# Shaping a minibinder for a CHC2-type zinc finger protein

Our target was a zinc finger CHC2-type domain-containing protein from Xanthomonadales.

Target sequence: MKASLPMNTRQAVASMRGLYGKPRRLPEHWRDRLPDPDAYYRARIPSLGKAHGNGWAQGRCPFHDDGTASLSVNLAHGGWKCFAGCGGGDLVGFHVRVSGLPFTDAVRDLLGVRA

Starting minibinder: QSAYERLLDDVRGMARNMRNYLRKTRREARERGTEEAARKYRMGRREHREFRRESRRALAALA

In silico complex, binder last:
Amino acid sequence: MKASLPMNTRQAVASMRGLYGKPRRLPEHWRDRLPDPDAYYRARIPSLGKAHGNGWAQGRCPFHDDGTASLSVNLAHGGWKCFAGCGGGDLVGFHVRVSGLPFTDAVRDLLGVRA
Amino acid sequence: QSAYERLLDDVRGMARNMRNYLRKTRREARERGTEEAARKYRMGRREHREFRRESRRALAALA
């Protein structure tokens, strides 16, 4: 499940930088334990339309005042892009942006492993 | 289905959504005539050019 639209390389590097700054490591194989993208995105973006092709849906971007549905998300693999210039990336990157949490905390929040 | 074909399908799905968005924002810019609407359309065009460039690069790497 690695084939997806081009990820923002800068965001991938920034994610790795977050790992070096944390006192605790993430659980092994945490990427396999992330939530289902369909459930995740629909809970947070009520305006998402019906998916087409291999899972692409369109809705209002939560990162700016969006009346034109500039956000595209893939409900199968979790990739996303805002056509208004807010960015793009994978599901974890979306959660970092929407939550405001540092990378490791955002992943923990997605996994529900707090303590 | 190969990794190349999966990526190509992804590129096509995203491009469909981008074209729809550009069509809407161009219409808004023409009808409203405001700087805000024009800026939205220009930003969308910039994002589309970047998407095309990155997509071509990614597909070429799998070819």

Every structure and every change in binding you will meet here was predicted by a computational model, and none was observed in an experiment.

## Around His52 and Trp56, and across to helix 2

We began with G13K, and this mutant showed a large loss in predicted affinity relative to the starting sequence, our working design. Gly13, in the binder's first helix, had only grazed the target's His52 and Trp56. With lysine there, the model could not place the binder reliably. Glycine has no side chain, so a plausible reading is that the helix ran too close to the target to leave room for a long, charged one. We kept the glycine.

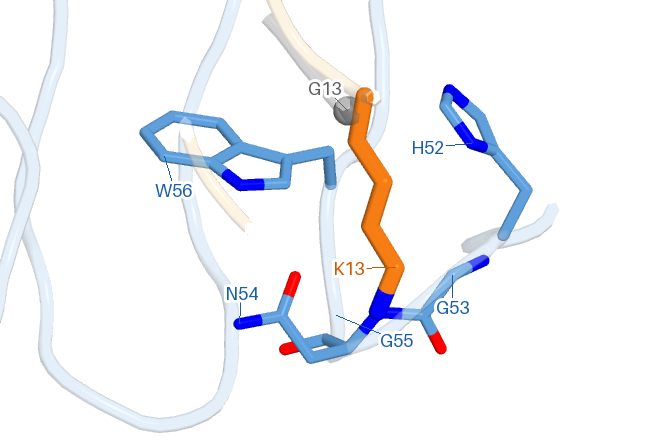
G13K, laid onto the earlier design's pose near the target's His52 and Trp56, with the old side chain gray, the new one orange and target residues blue. Throughout, dashed lines are the polar contacts of just the one model drawn; only those that persist from model to model count as bonds in the text.

Next came D10H, R16L and E47N together, and against the working design the computed binding was far worse. The binder's Asp10 had hydrogen-bonded to the target's Asn54 and His77 while resting against Trp56 and His77. Its Arg16 had hydrogen-bonded to the target's His52, and its Glu47, on helix 2, had formed a salt bridge with the target's Lys81. The mutant had no dependable pose. With three charged contacts altered at once, we could not blame any one mutation.

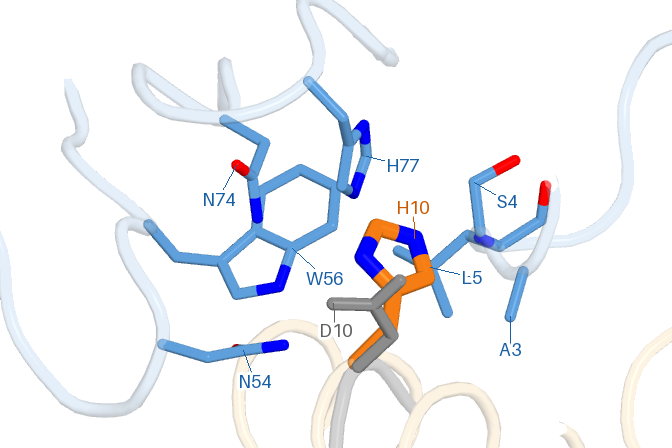
D10H, laid onto the earlier design's pose, with the target's Asn54, Trp56, Asn74 and His77.

With S55A, the model expected the target to be held more weakly. Neither serine nor alanine at this helix 2 position made a lasting contact with the target, although the binder's pose shifted. The contacts do not explain the loss, and Ser55 stayed.

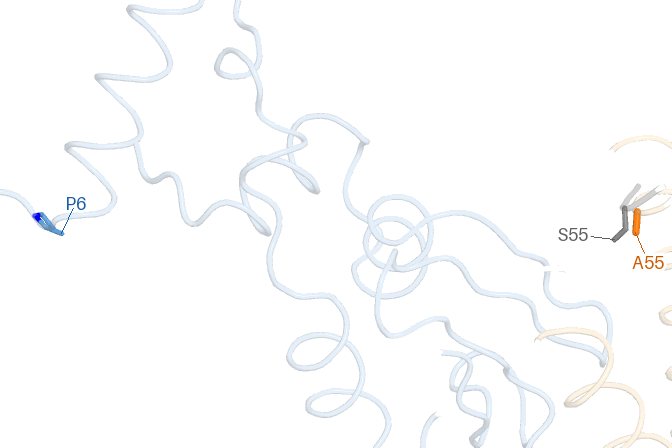
S55A, shown with the target's Pro6.

For the combination of A3E, D10E and E54V, predicted binding went steeply downward, and the complex became too uncertain to read. Of the three original binder residues, only Asp10 had been in steady contact with the target. Glutamate keeps the charge but reaches one carbon farther, which may have spoiled the hydrogen bonds to the target's Asn54 and His77. The other two mutations could also have contributed.

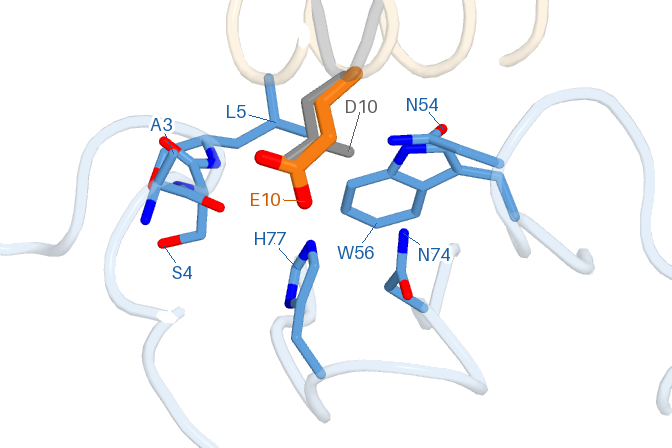
D10E, laid onto the earlier design's pose, with the target's Asn54, Trp56, Asn74 and His77.

## Along helix 1 and beside Lys81

Once R16S, N17I and M18R were made, the binder was predicted to grip far more loosely than the working design. Its Arg16 and Asn17 had both hydrogen-bonded to the target's His52, with Asn17 also bonding to Ser72 and Gln58, and its Met18 had leaned on the target's Phe83. No trustworthy pose emerged for the mutant. Putting a positive charge where methionine had met an aromatic ring, near the target's Lys81, may have been costly, but that mutation was never tested alone.

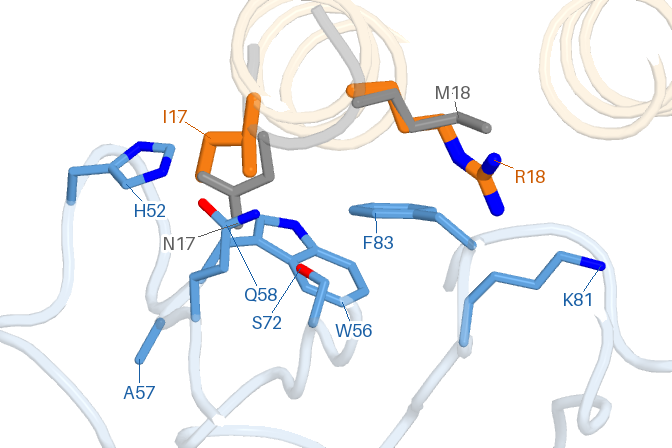
N17I and M18R, laid onto the earlier design's pose, with target residues including His52, Gln58, Ser72, Lys81 and Phe83.

The mutant carrying R6H, N20L and E28S showed a large drop in modelled affinity. On the binder, Arg6 had made no persistent contact, Asn20 had just brushed the target's Gln58, and Glu28 had hydrogen-bonded to the target's Thr68. The much shorter serine might not have reached that threonine. With three mutations and no credible pose, though, that remained a guess.

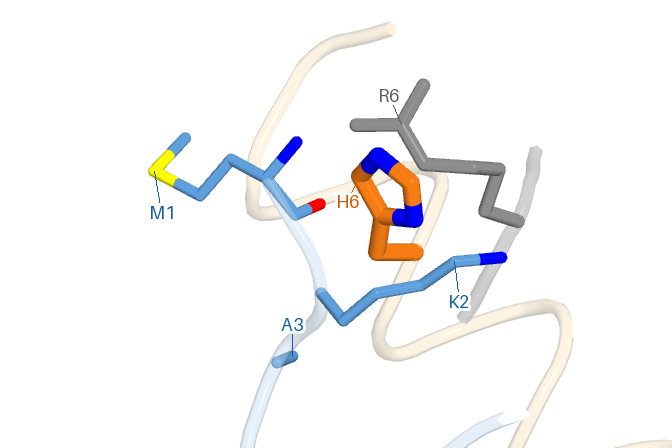
R6H, shown with the target's Met1, Lys2 and Ala3.

Set against the working design, V11I came out about equal in predicted binding. The mutation added one carbon to a branched, nonpolar side chain on helix 1, and neither version touched the target consistently. We stayed with valine.

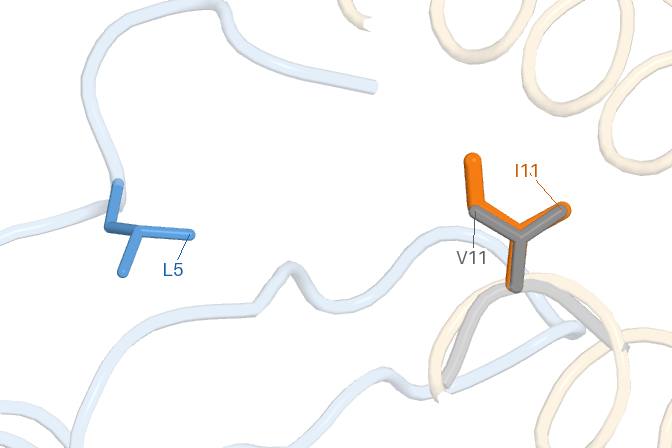
V11I, shown with the target's Leu5.

Were E47W adopted, the model said, the target would be held far more weakly. The binder's Glu47 had paired with the target's Lys81 and lain against Phe83 and Gly85, whereas the tryptophan mutant could not be positioned with any certainty. Tryptophan both removes the charge and adds a large, rigid ring system that may not have fitted beside this loop. This mutant alone could not separate the two effects.

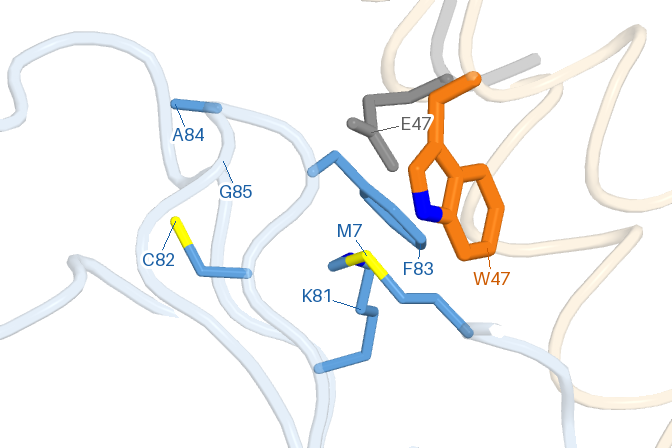
E47W, shown with the target's stretch from Lys81 to Gly85.

For L7W, the direction of computed binding was sharply downward. The binder's Leu7 had no regular partner on the target, yet tryptophan left the model without a convincing complex, so no lost contact accounts for this one. Perhaps the larger ring disturbed the binder's own packing. The starting sequence remained our working design.

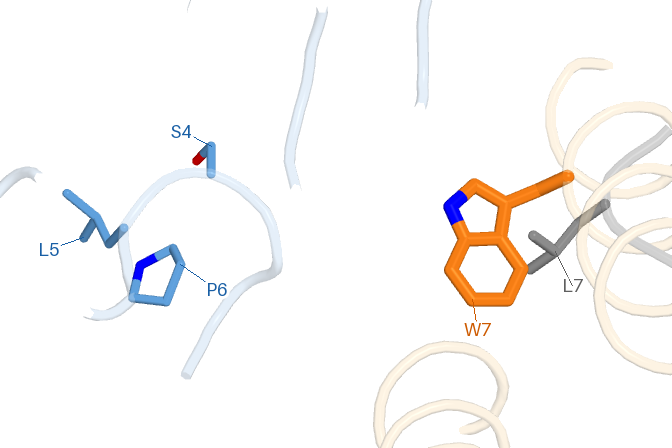
L7W, shown with the target's Ser4, Leu5 and Pro6.

## The patch around Trp56, Ser72 and Phe83

Once M14Q, N17L and M18F were made, the binder was expected to grip the target more tightly than the working design did. Let us take these helix 1 positions in turn. Met14 had lain against the target's Trp56, Lys81 and Phe83. Gln14 kept both aromatic contacts and added a hydrogen bond to the target's Ser72. The binder's Leu17 gave up the hydrogen bonds of Asn17, including its own to Ser72, and nestled against the target's His52, Trp56, Ala57, Gln58 and Phe83. The binder's Phe18 met the target's Phe83, as methionine had, and also reached Lys81.

There were losses too: the binder's Arg16 no longer rested on the target's His52, nor its Tyr21 on Ala69. My reading is that the three residues divided the work well, with two covering a largely aromatic surface and the third satisfying the serine hydroxyl. We could credit only the set, and it became the working design.

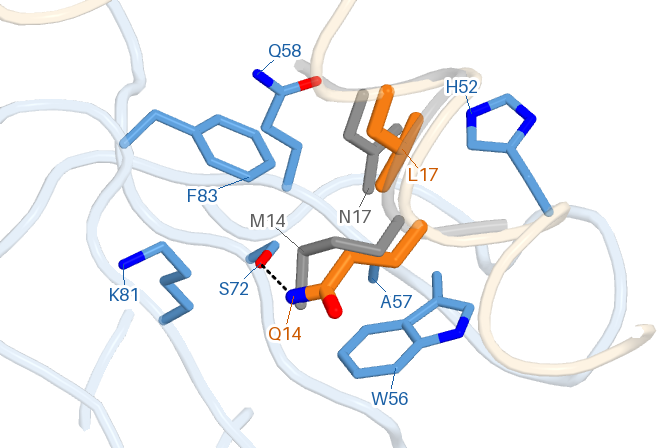
N17L and M14Q, shown with target residues including His52, Trp56, Gln58, Ser72 and Phe83.

On this background, V11I showed a gain in predicted affinity, and we carried it forward. As before, neither valine nor isoleucine kept up a contact with the target, so the contacts offer no explanation. Notice that the same mutation had made little difference earlier: a result on one background need not hold on another.

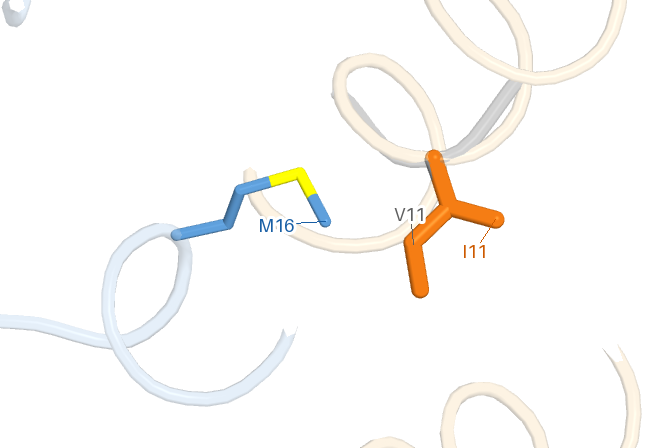
V11I, with the old binder laid onto the new pose, shown with the target's Met16.

Compared with that working design, the reversion Q14M was computed to bind far worse. Methionine still touched the target's Trp56 and Phe83, and added Lys81, but the hydrogen bond to Ser72 was gone. The binder's Leu17 also lost the target's Ala57, and its Phe18 lost Lys81. Here we had glutamine's contribution in isolation. With Asn17 no longer there to serve the target's Ser72, the amide at position 14 had probably become important, so Gln14 stayed.

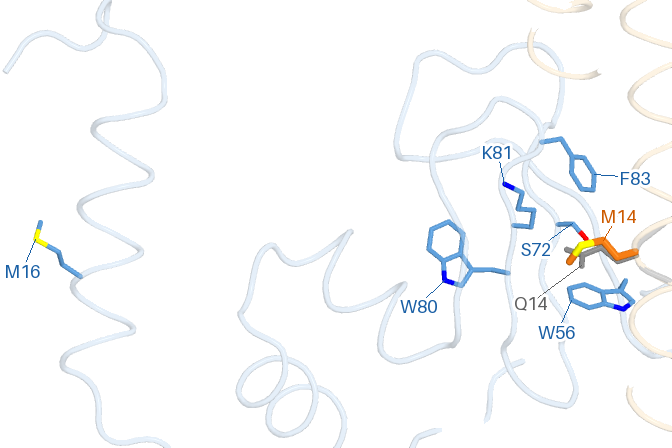
Q14M, shown with target residues including Trp56, Ser72, Lys81 and Phe83.

With I11D, the model had the target held about as tightly as before. Aspartate made no steady contact either, although the binder's Phe51 now reached the target's Lys81. Since an acid did about as well as isoleucine, we could hardly argue that position 11 needed to be hydrophobic. The working design kept Ile11.

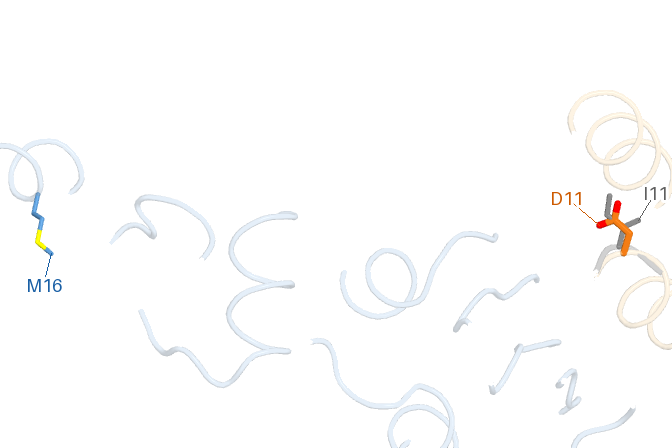
I11D, shown with the target's Met16.

## The flanks, at Lys81, Thr68 and His77

For F51Y, predicted binding moved upward, and the mutation joined the working design. Phe51, on the binder's second helix, had lacked a stable contact in the previous working design, while Tyr51 settled against the target's Lys81. An aromatic ring can lie along a lysine's carbon chain, and the added hydroxyl may have suited the polar surroundings, although no hydrogen bond to the target appeared.

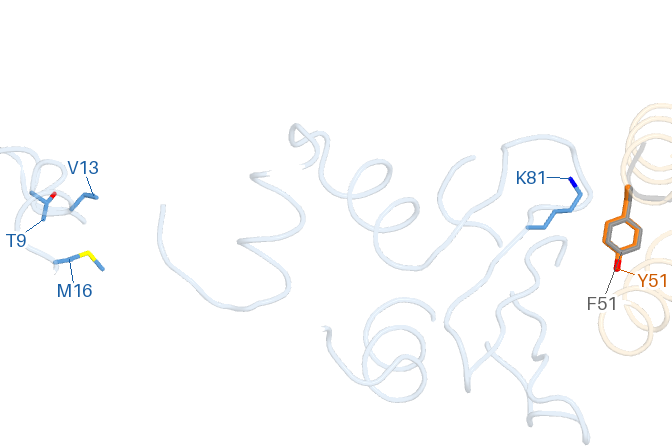
F51Y, shown with the target's Thr9, Val13, Met16 and Lys81.

Once Y21F was made, the binder's modelled grip was looser than the working design's. Both rings at this helix 1 position lay against the target's Thr68, Ser70 and Phe83, and the binder's Leu17 even regained a contact with Gln58 that had lapsed along the way. So the contacts do not account for the loss. The hydroxyl may simply have been more at home beside a threonine and a serine, and we kept Tyr21.

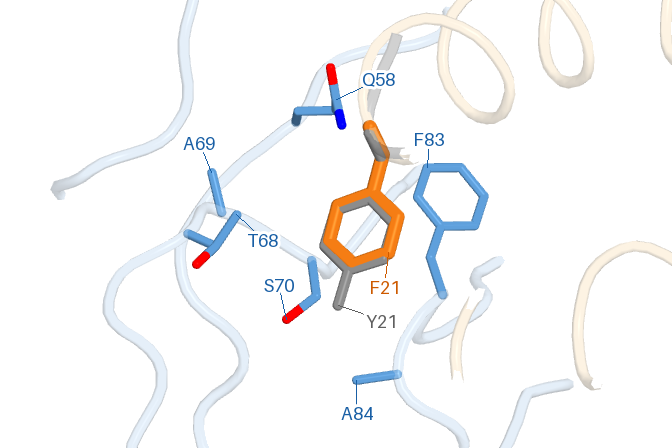
Y21F, shown with target residues including Thr68, Ser70 and Phe83.

The D10P mutant showed a large loss in expected affinity. By now the binder's Asp10 was hydrogen-bonding to the target's Trp56, Asn74 and His77, and sitting against both rings. Proline retained only a backbone hydrogen bond to Trp56. The binder's Asp9 also lost its backbone bond to the target's Asn54, and renewed contact between Leu17 and the target's Gln58 did not compensate. Proline cannot replace a carboxylate and tends to distort helices, so both effects probably counted. Asp10 stayed.

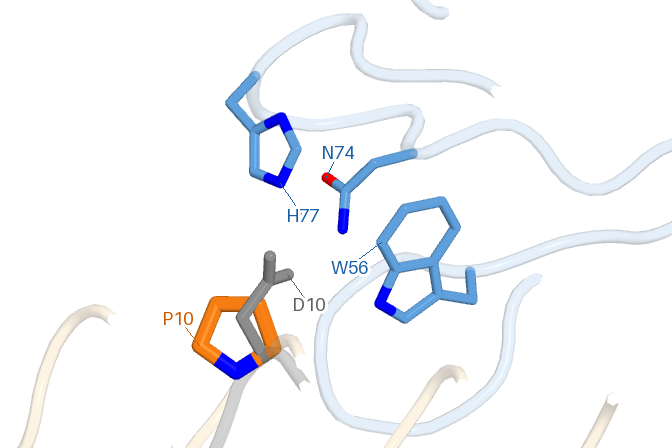
D10P, shown with the target's Trp56, Asn74 and His77.

Against the working design, Y51H was far worse in predicted binding. Histidine still lay against the target's Lys81, so the contacts alone do not tell us why. Its smaller, more polar ring may have covered the lysine's carbon chain less well. We retained Tyr51.

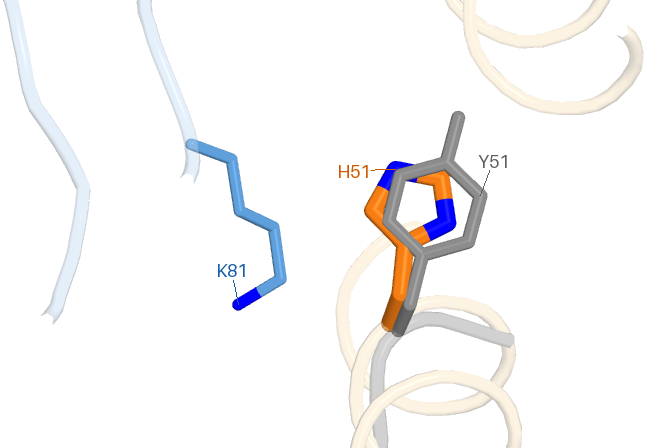
Y51H, shown with the target's Lys81.

With E47S, the target was predicted to be held about equally tightly. Serine gave up the salt bridge to the target's Lys81 and the contact with Gly85, but hydrogen-bonded to the backbone of Phe83. Meanwhile, the binder's Leu17 picked up the target's Gln58, and its Phe18 lost Lys81. The salt bridge was therefore replaceable on this background, which suggests that tryptophan's earlier trouble lay more in bulk than in lost charge. Glu47 remained.

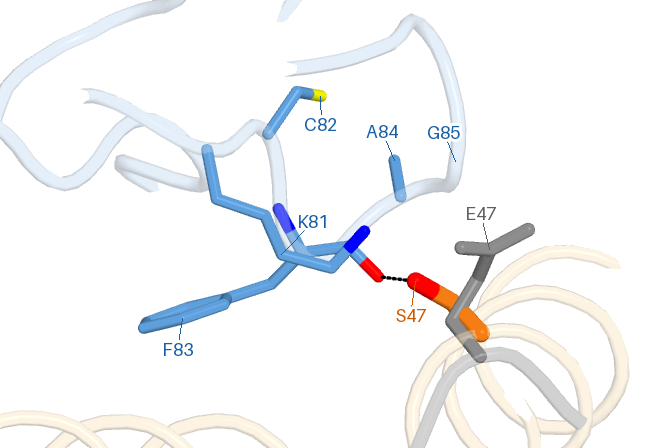
E47S, shown with the target's stretch from Lys81 to Gly85.

## What this target wants

The best design carried V11I, M14Q, N17L, M18F and F51Y. Its predicted binding was far better than that of the starting sequence, and the model was confident about its interface.

Final sequence: QSAYERLLDDIRGQARLFRNYLRKTRREARERGTEEAARKYRMGRREHREYRRESRRALAALA

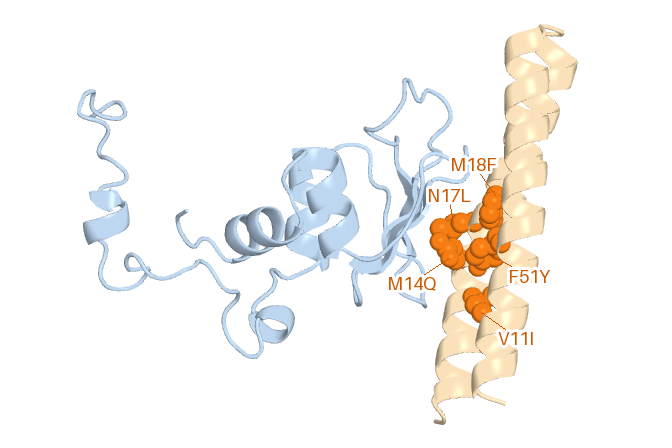
The whole final complex, with the target pale blue, the binder pale orange and the side chains that differ from the start as orange spheres.

So what should you take home? The predictions favored a first helix that covered the target's Trp56 and Phe83 while meeting the polar groups around them. That meant aspartate at binder position 10 for the target's Trp56, Asn74 and His77, and glutamine at 14 for its Ser72, accompanied by nonpolar leucine and phenylalanine at 17 and 18. Farther along, tyrosine was preferred to phenylalanine at 21. The binder's Lys24, Glu28 and Lys40 gathered at the target's Thr68, though none was tested alone.

On helix 2, the predictions favored tyrosine at 51, against the target's Lys81, and accepted either glutamate or serine at 47. Position 11, with no steady contact, took isoleucine or aspartate about equally well.

They argued against lysine in place of Gly13, tryptophan at 7 or 47, proline at 10, histidine at 51, and methionine at 14 once Leu17 and Phe18 were present. And as S55A and L7W showed, even a residue that makes no steady contact with the target can be costly to change in the model.